A site made largely of β-strands poses a double chemical problem. Its exposed backbone amides and carbonyls call for hydrogen-bond partners, while its side chains mix oily groups with charged ones. Here the site belongs to molybdopterin molybdotransferase/molybdopterin-guanine dinucleotide biosynthesis protein B from Pseudomonadota.

Target sequence, possibly a single domain: MTQRVYGIVGWKNSGKTTLMERVVARIVARGFSVSTVKHAHHEVDVDRPGKDSRRHRDAGAREVMLASSRRWALMHELRGAPEPSLEALLARMSPVDLVLVEGYKRDSHPKVEAHRVGRGAPLIANEDPTVRAVASDAPLAGLHVPNLPLDDADAVADFILAELGLIPAREGAR

Starting minibinder, 74 residues: MPRRFYLLVKVEDENGIINFYGFPFEKDDNWSSNLFDKQKEYFSKEDLEFLFEVLSLVFSDEDLKDYKEKLEEF

Computed backbone of the complex, before any changes:
């Protein structure tokens, strides 16, 4: 069974983290199960030329795990291997109605962009067709995807749930 | 080349929501201090105490000296 995945992306200080937290709360309030994945670097990097020099693997990666009632962690030495992909992380998660992903701009899942008007950052939506809506702090002219209020987490949650087929899509939006 | 690691952390919050965090790091100079500084932005002291136990399964007390000192002051 394929896990439903949706993203929230945005530049630094776009409000994406607050939006994500509020959207999670609204989805849970509607009775859906949700888990999240966050990339824990302070800044999400695009792939860089030259980081693809592959190192020879040594002996197999050593893994250690510790688990408790609310936490577990898995650590392993990479030994020249790349970081786990988003797909690999998702494969370790228990099934839920949807997974919300913060960041991972380069991955192919559909996304909502958080955007603050007047900050000078370009819209990711203009260059990335996986962005299906923009949630902004003021209305945007000329947008070819839905424009949602950044402070309306119910509207963003409804949009995501409809996109994933968990609730009916709105009719008459022509 | 410094040894490279990946630490995947799963935390269930008080509302039952499952959050996953990925921490790539390299064992270079000041690595444990730097890792603590990244982690403190996501985790409570209790979470960090759990993560110290995880790190202690692989790294010595000497390796983790700076992490432990920062945790005690947190």

The binder meets the target with two strands and two helices. All structures and binding outcomes here are computed predictions, not measurements. Each round mutates the binder, starting from the best design so far and comparing the result with it.

## Round 1

Problem: Do M1D and E41D give the target a stronger partner?

Solution: No, the predicted partner is about equivalent. Binder positions 1, in a loop, and 41, in the first helix, make no lasting target contact before or after, which probably explains the indifference. The starting design stays.

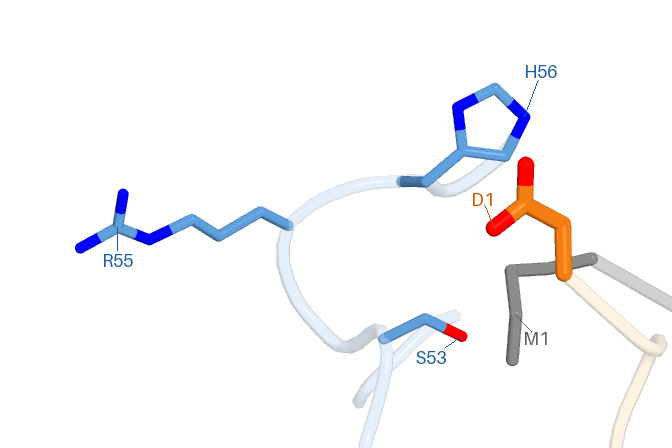
M1D with target S53, R55 and H56, the old side chain in gray, the new in orange and target residues in blue. Only one of the repeated predictions is pictured each time, with dashes for its possible hydrogen bonds; some don't hold up in repeat predictions, and the text doesn't count them.

## Round 2

Problem: What happens to binding with L7D and E12D?

Solution: Predicted binding decreases sharply, and both are discarded. In the binder's first strand, L7 rests against target M75, while E12 touches target R70 and pairs with its backbone. The variant cannot be placed reliably, so its contacts are unknown. Aspartate is a poor strand former and an awkward neighbour for methionine, so either mutation could contribute.

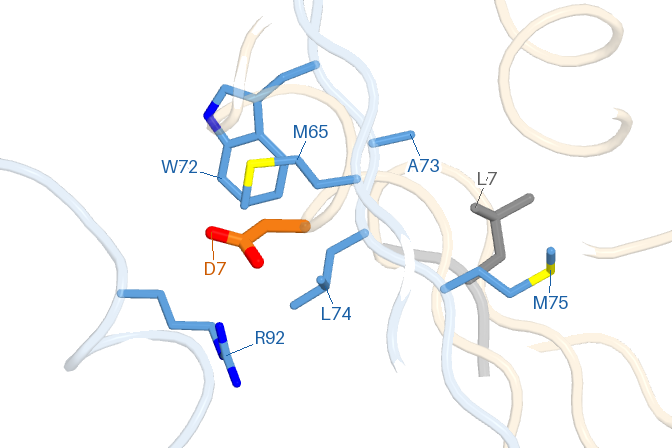
L7D laid onto the earlier design's pose, with target A73, L74 and M75.

## Round 3

Problem: What is the binding outcome of I18R and F20Y?

Solution: A predicted improvement, and both carry forward. In the binder's second strand, R18 keeps isoleucine's backbone hydrogen bond to target T36. Y20 retains backbone bonds to target T36 and K38 and packing against V37, W72 and M93, and now also reaches target S35. A hydroxyl may suit the polar rim of this oily patch, though the two mutations' effects cannot be separated.

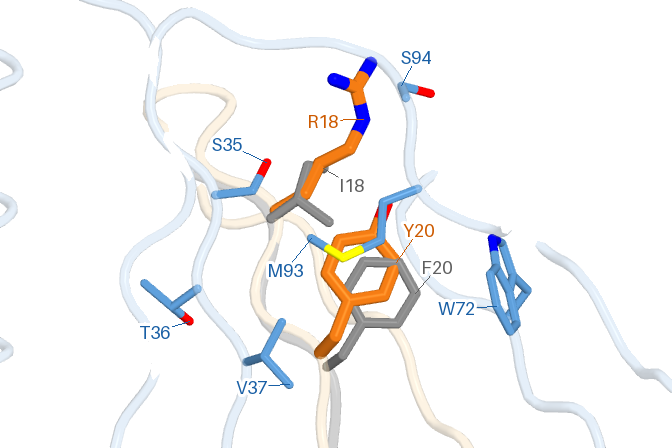
F20Y and I18R with target S35, T36, V37, W72 and M93.

## Round 4

Problem: Do R4G and E26P make a stronger partner than the best design so far?

Solution: No, a far weaker one is predicted, and neither is kept. First-strand R4 lies against target L78 and hydrogen-bonds to the backbones of L78 and A81, while second-strand E26 has no lasting target contact. No dependable arrangement emerges for the variant. Glycine's flexibility and proline's missing amide hydrogen may unsettle the binder's strands.

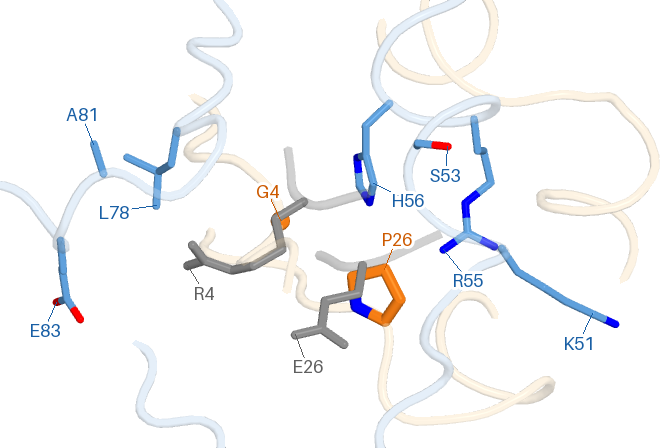
R4G and E26P with target R55, L78, A81 and E83.

## Round 5

Problem: How does binding respond to Y6F and V9Y?

Solution: Modelled binding increases, and both first-strand mutations are kept. F6 preserves tyrosine's contacts with target H76, L78, E83, P84 and L89, so the hydroxyl looks dispensable. V9 only grazes target W72 and A73, whereas Y9 lies against target R71 and hydrogen-bonds to it. Binder V11 now meets that arginine too. Tyrosine's longer reach is a plausible cause, but neither mutation is tested alone.

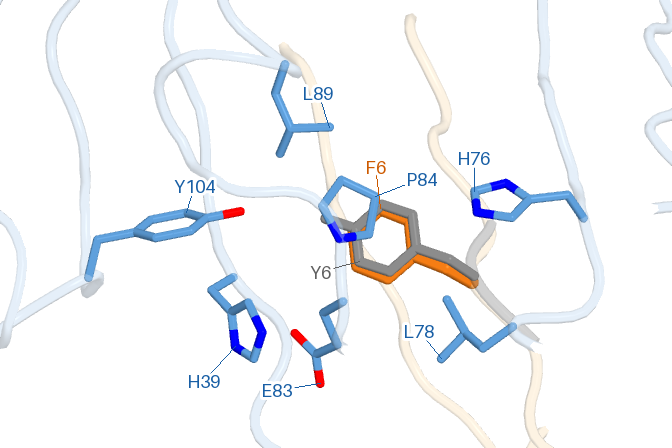
Y6F with target H76, L78, E83, P84 and L89.

## Round 6

Problem: What is the outcome of N19H?

Solution: An improvement in computed binding, so H19 is carried forward. At this second-strand position, asparagine and histidine both hydrogen-bond to target T36. Elsewhere, binder K38 loses touch with target H41. These contacts do not explain the gain.

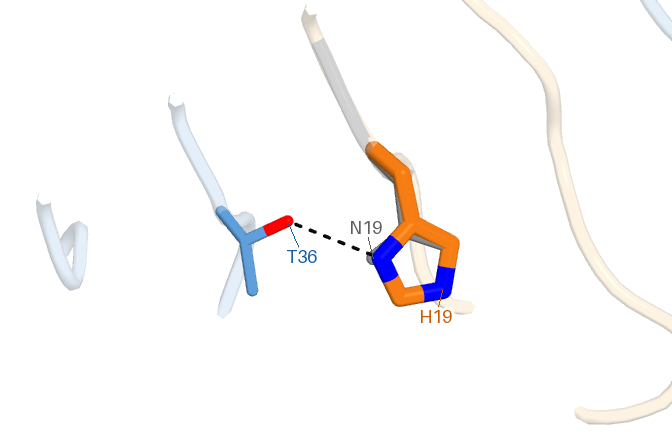
N19H with target T36.

## Round 7

Problem: Does the target get a stronger partner from Y9D and F50E?

Solution: No, a much weaker one is expected, and both are dropped. F50, in the binder's second helix, covers target L66, R71, W72 and A73. E50 keeps only R71 of these and hydrogen-bonds to target S68 and S69. D9 gives up tyrosine's packing against target R71, although both new acids form salt bridges with it. The binder shifts, and its F6 stops packing against target H76 and L78. The new polar contacts apparently cannot repay the lost nonpolar burial.

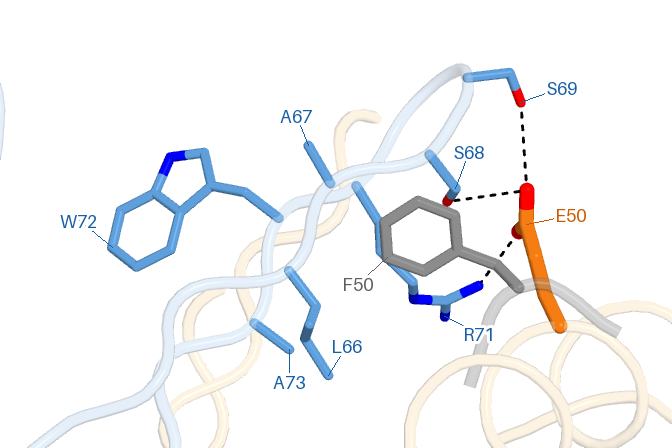
F50E with target L66, S68, S69, R71, W72 and A73.

## Round 8

Problem: What happens to binding when Y20D is introduced?

Solution: Predicted binding falls steeply, so the binder keeps Y20. Aspartate retains the backbone bonds to target T36 and K38 and still touches V37, but loses target S35, W72 and M93. Strand pairing alone seems insufficient here: a short, charged side chain cannot cover the nonpolar surface that the ring does.

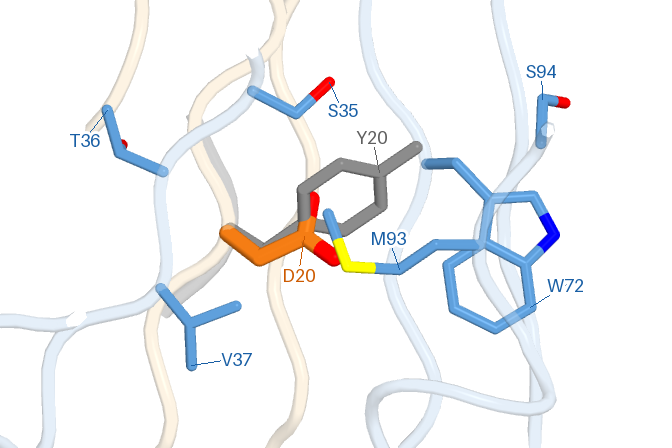
Y20D with target S35, V37, W72 and M93.

## Round 9

Problem: What do R4L and F6K mean for binding?

Solution: A large predicted reduction, and neither is retained. Binder R4 and F6 pair with the backbone at target L78 and H76, and the F6 ring sits among target L78, P84 and L89. The variant's placement is too uncertain to read contacts from. Lysine's charge may be costly among those nonpolar neighbours, and leucine cannot supply arginine's side-chain hydrogen bonds.

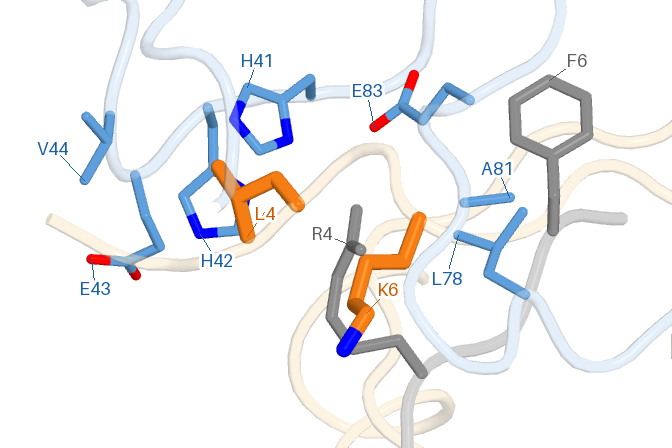
F6K and R4L laid onto the earlier design's pose, with target H41, L78, A81 and E83.

## Round 10

Problem: Is the binder a stronger partner with K10W and F59V?

Solution: No, it is modelled as far weaker, and both are set aside. First-strand W10 keeps lysine's backbone pairing and packing with target W72, but binder Y20 loses that tryptophan. In the loop after the binder's second helix, V59 lacks phenylalanine's contact with target M75. Either loss of packing could matter.

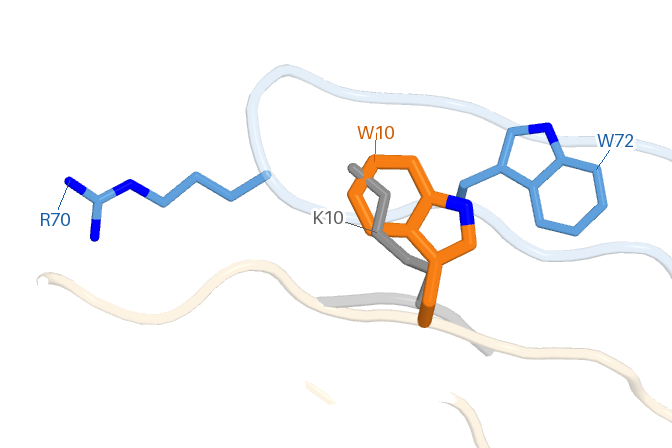
K10W with target R70 and W72.

## Round 11

Problem: How does binding change with E14Q?

Solution: Computed binding stays about the same, and the binder keeps E14. This loop residue only brushes target R70, as either acid or amide, so its charge seems to contribute little.

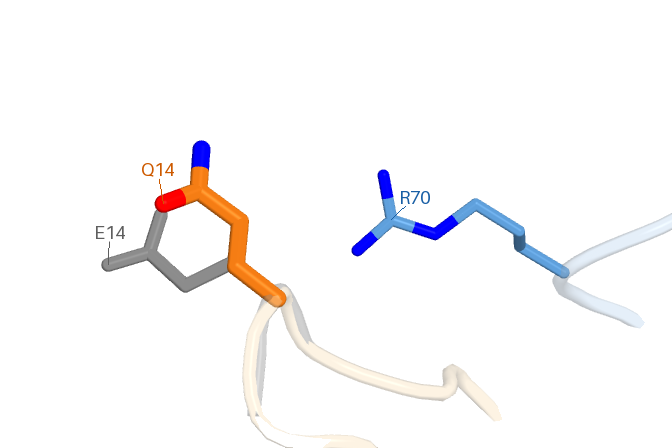
E14Q with target R70.

## Round 12

Problem: What is the binding outcome of L7V and F25Q?

Solution: A predicted reduction, so neither goes forward. L7 and F25 reach target M75 from the binder's two strands. V7 keeps that contact, but Q25 has no lasting hold on the target. Removing a ring from beside methionine's polarizable sulfur is a likely cost, though the smaller valine may share the blame.

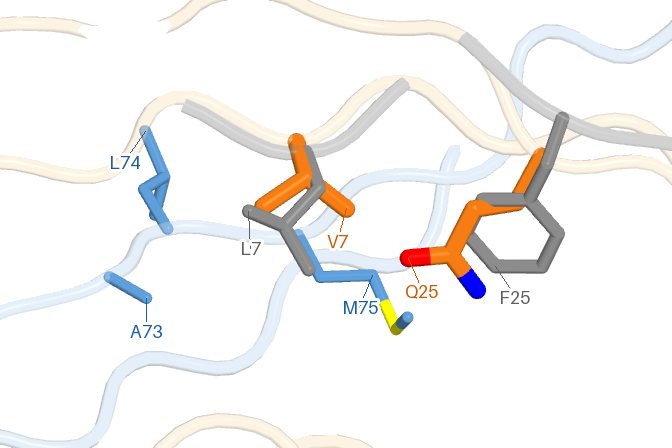
L7V and F25Q with target A73, L74 and M75.

## Round 13

Problem: Does E14D give the target a stronger partner?

Solution: No, a roughly equivalent one is predicted, and the best design so far stands. Binder D14 forms a salt bridge with target R70, which glutamate only skims. An ion pair on a loop may earn little more than it costs in lost hydration and mobility.

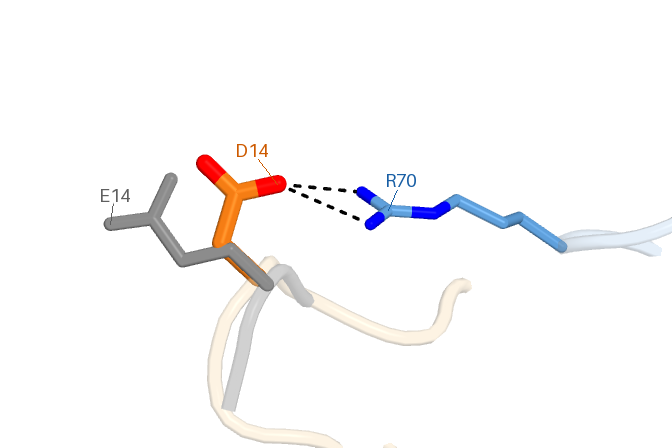
E14D with target R70.

## Round 14

Problem: What happens to binding with K10Y and F25L?

Solution: Binding is expected to decrease, and both are left behind. Binder Y10 keeps lysine's contacts with target W72, while L25 scarcely reaches target M75, which phenylalanine presses against. As in round 10, binder Y20 loses target W72. A ring at position 10 may disturb that contact, but both rounds also thin the packing around target M75, so the cause remains open.

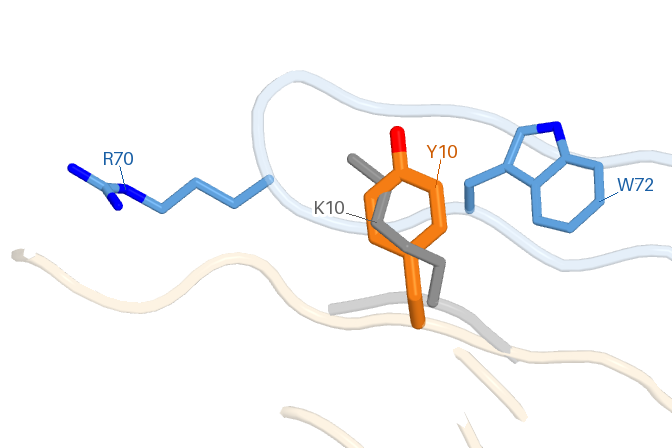
K10Y with target R70 and W72.

## Round 15

Problem: What results from L7E and L8Y?

Solution: A large reduction in modelled binding, so both first-strand leucines stay. L7 touches target M75, while L8 nestles against target W72 and L89 and pairs with the L74 backbone. The variant has no trustworthy bound structure. As in round 2, an acid at position 7 may suit the methionine poorly, and tyrosine may also be too bulky at position 8.

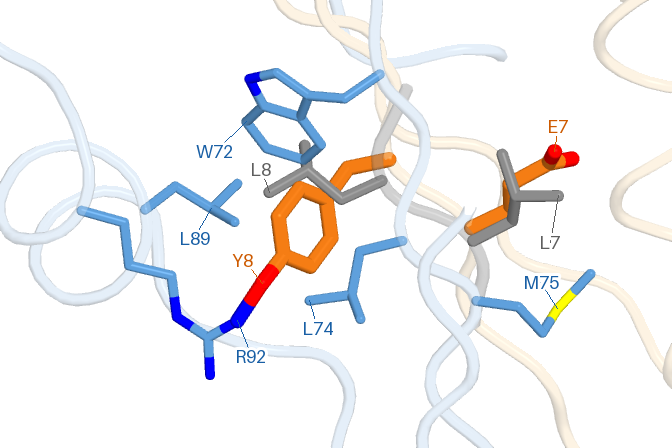
L8Y and L7E with target W72, L74, M75 and L89.

## Round 16

Problem: Does F50K make a stronger partner than the best design so far?

Solution: No, a far weaker one is predicted, and the binder keeps F50. Lysine still touches target R71 from the second helix, but loses the ring's contacts with target L66, W72 and A73. Position 50 changes alone this time, suggesting that a flexible cation beside an arginine is a poor substitute for a broad nonpolar face.

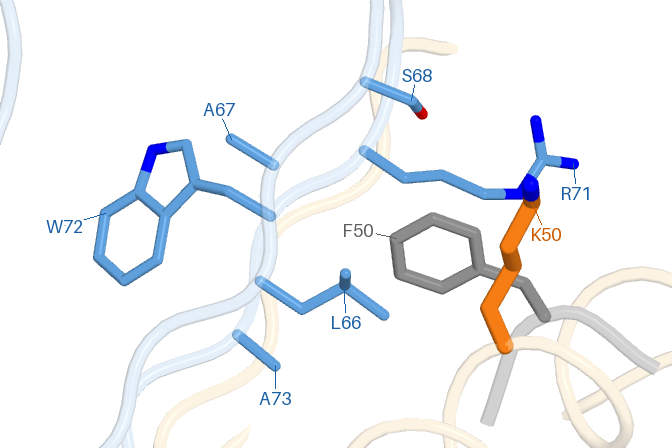
F50K with target L66, R71, W72 and A73.

## Round 17

Problem: How does binding respond to F50R?

Solution: Predicted binding decreases greatly, and the mutation is not kept. Where phenylalanine spans target L66, R71, W72 and A73, arginine makes only glancing contact with L66. Its guanidinium group is flat like a ring, but probably favors water over this patch. Every charged replacement tried here gives up nonpolar packing.

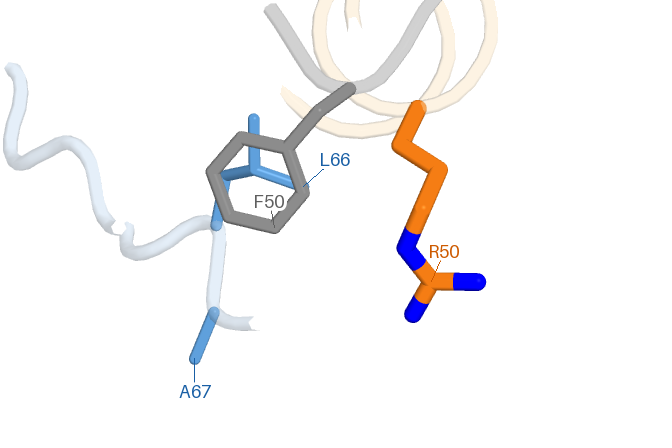
F50R with target L66 and A67, the old binder laid onto the new pose.

## What this target wants

The best design overall comes from round 6. It carries Y6F, V9Y, I18R, N19H and F20Y, and is predicted to bind far better than the starting design, with a confidently modelled interface.

Final sequence: MPRRFFLLYKVEDENGIRHYYGFPFEKDDNWSSNLFDKQKEYFSKEDLEFLFEVLSLVFSDEDLKDYKEKLEEF

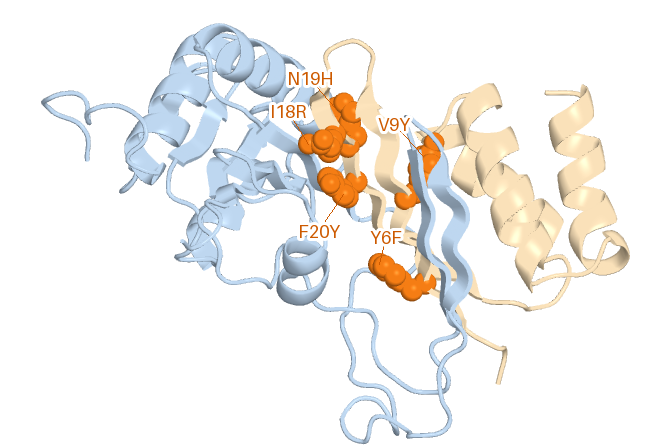
The whole final complex, target in pale blue and binder in pale orange, with side chains that differ from the start as orange spheres.

The predictions favor two binder strands that satisfy the target's backbone. Binder positions 4, 6, 8, 10 and 12 pair along target L78 to R70, and binder positions 18, 20 and 22 along target T36 to A40.

On that frame, the clearest preferences are for a ring at binder position 20, against target V37, W72 and M93, and another at binder position 50, against target L66, W72 and A73. Paired mutations also point, less directly, to nonpolar side chains at binder positions 6 and 8, and to keeping binder L7, F25 and F59 around target M75. Histidine is favored over asparagine at binder position 19, while Y9 and R18 each share their credit with another mutation.

The predictions disfavor charge in place of nonpolar packing, even when a salt bridge results, and more tentatively glycine or proline in the strands. The changes tried at peripheral binder positions 1, 14 and 41 leave computed binding about where it is.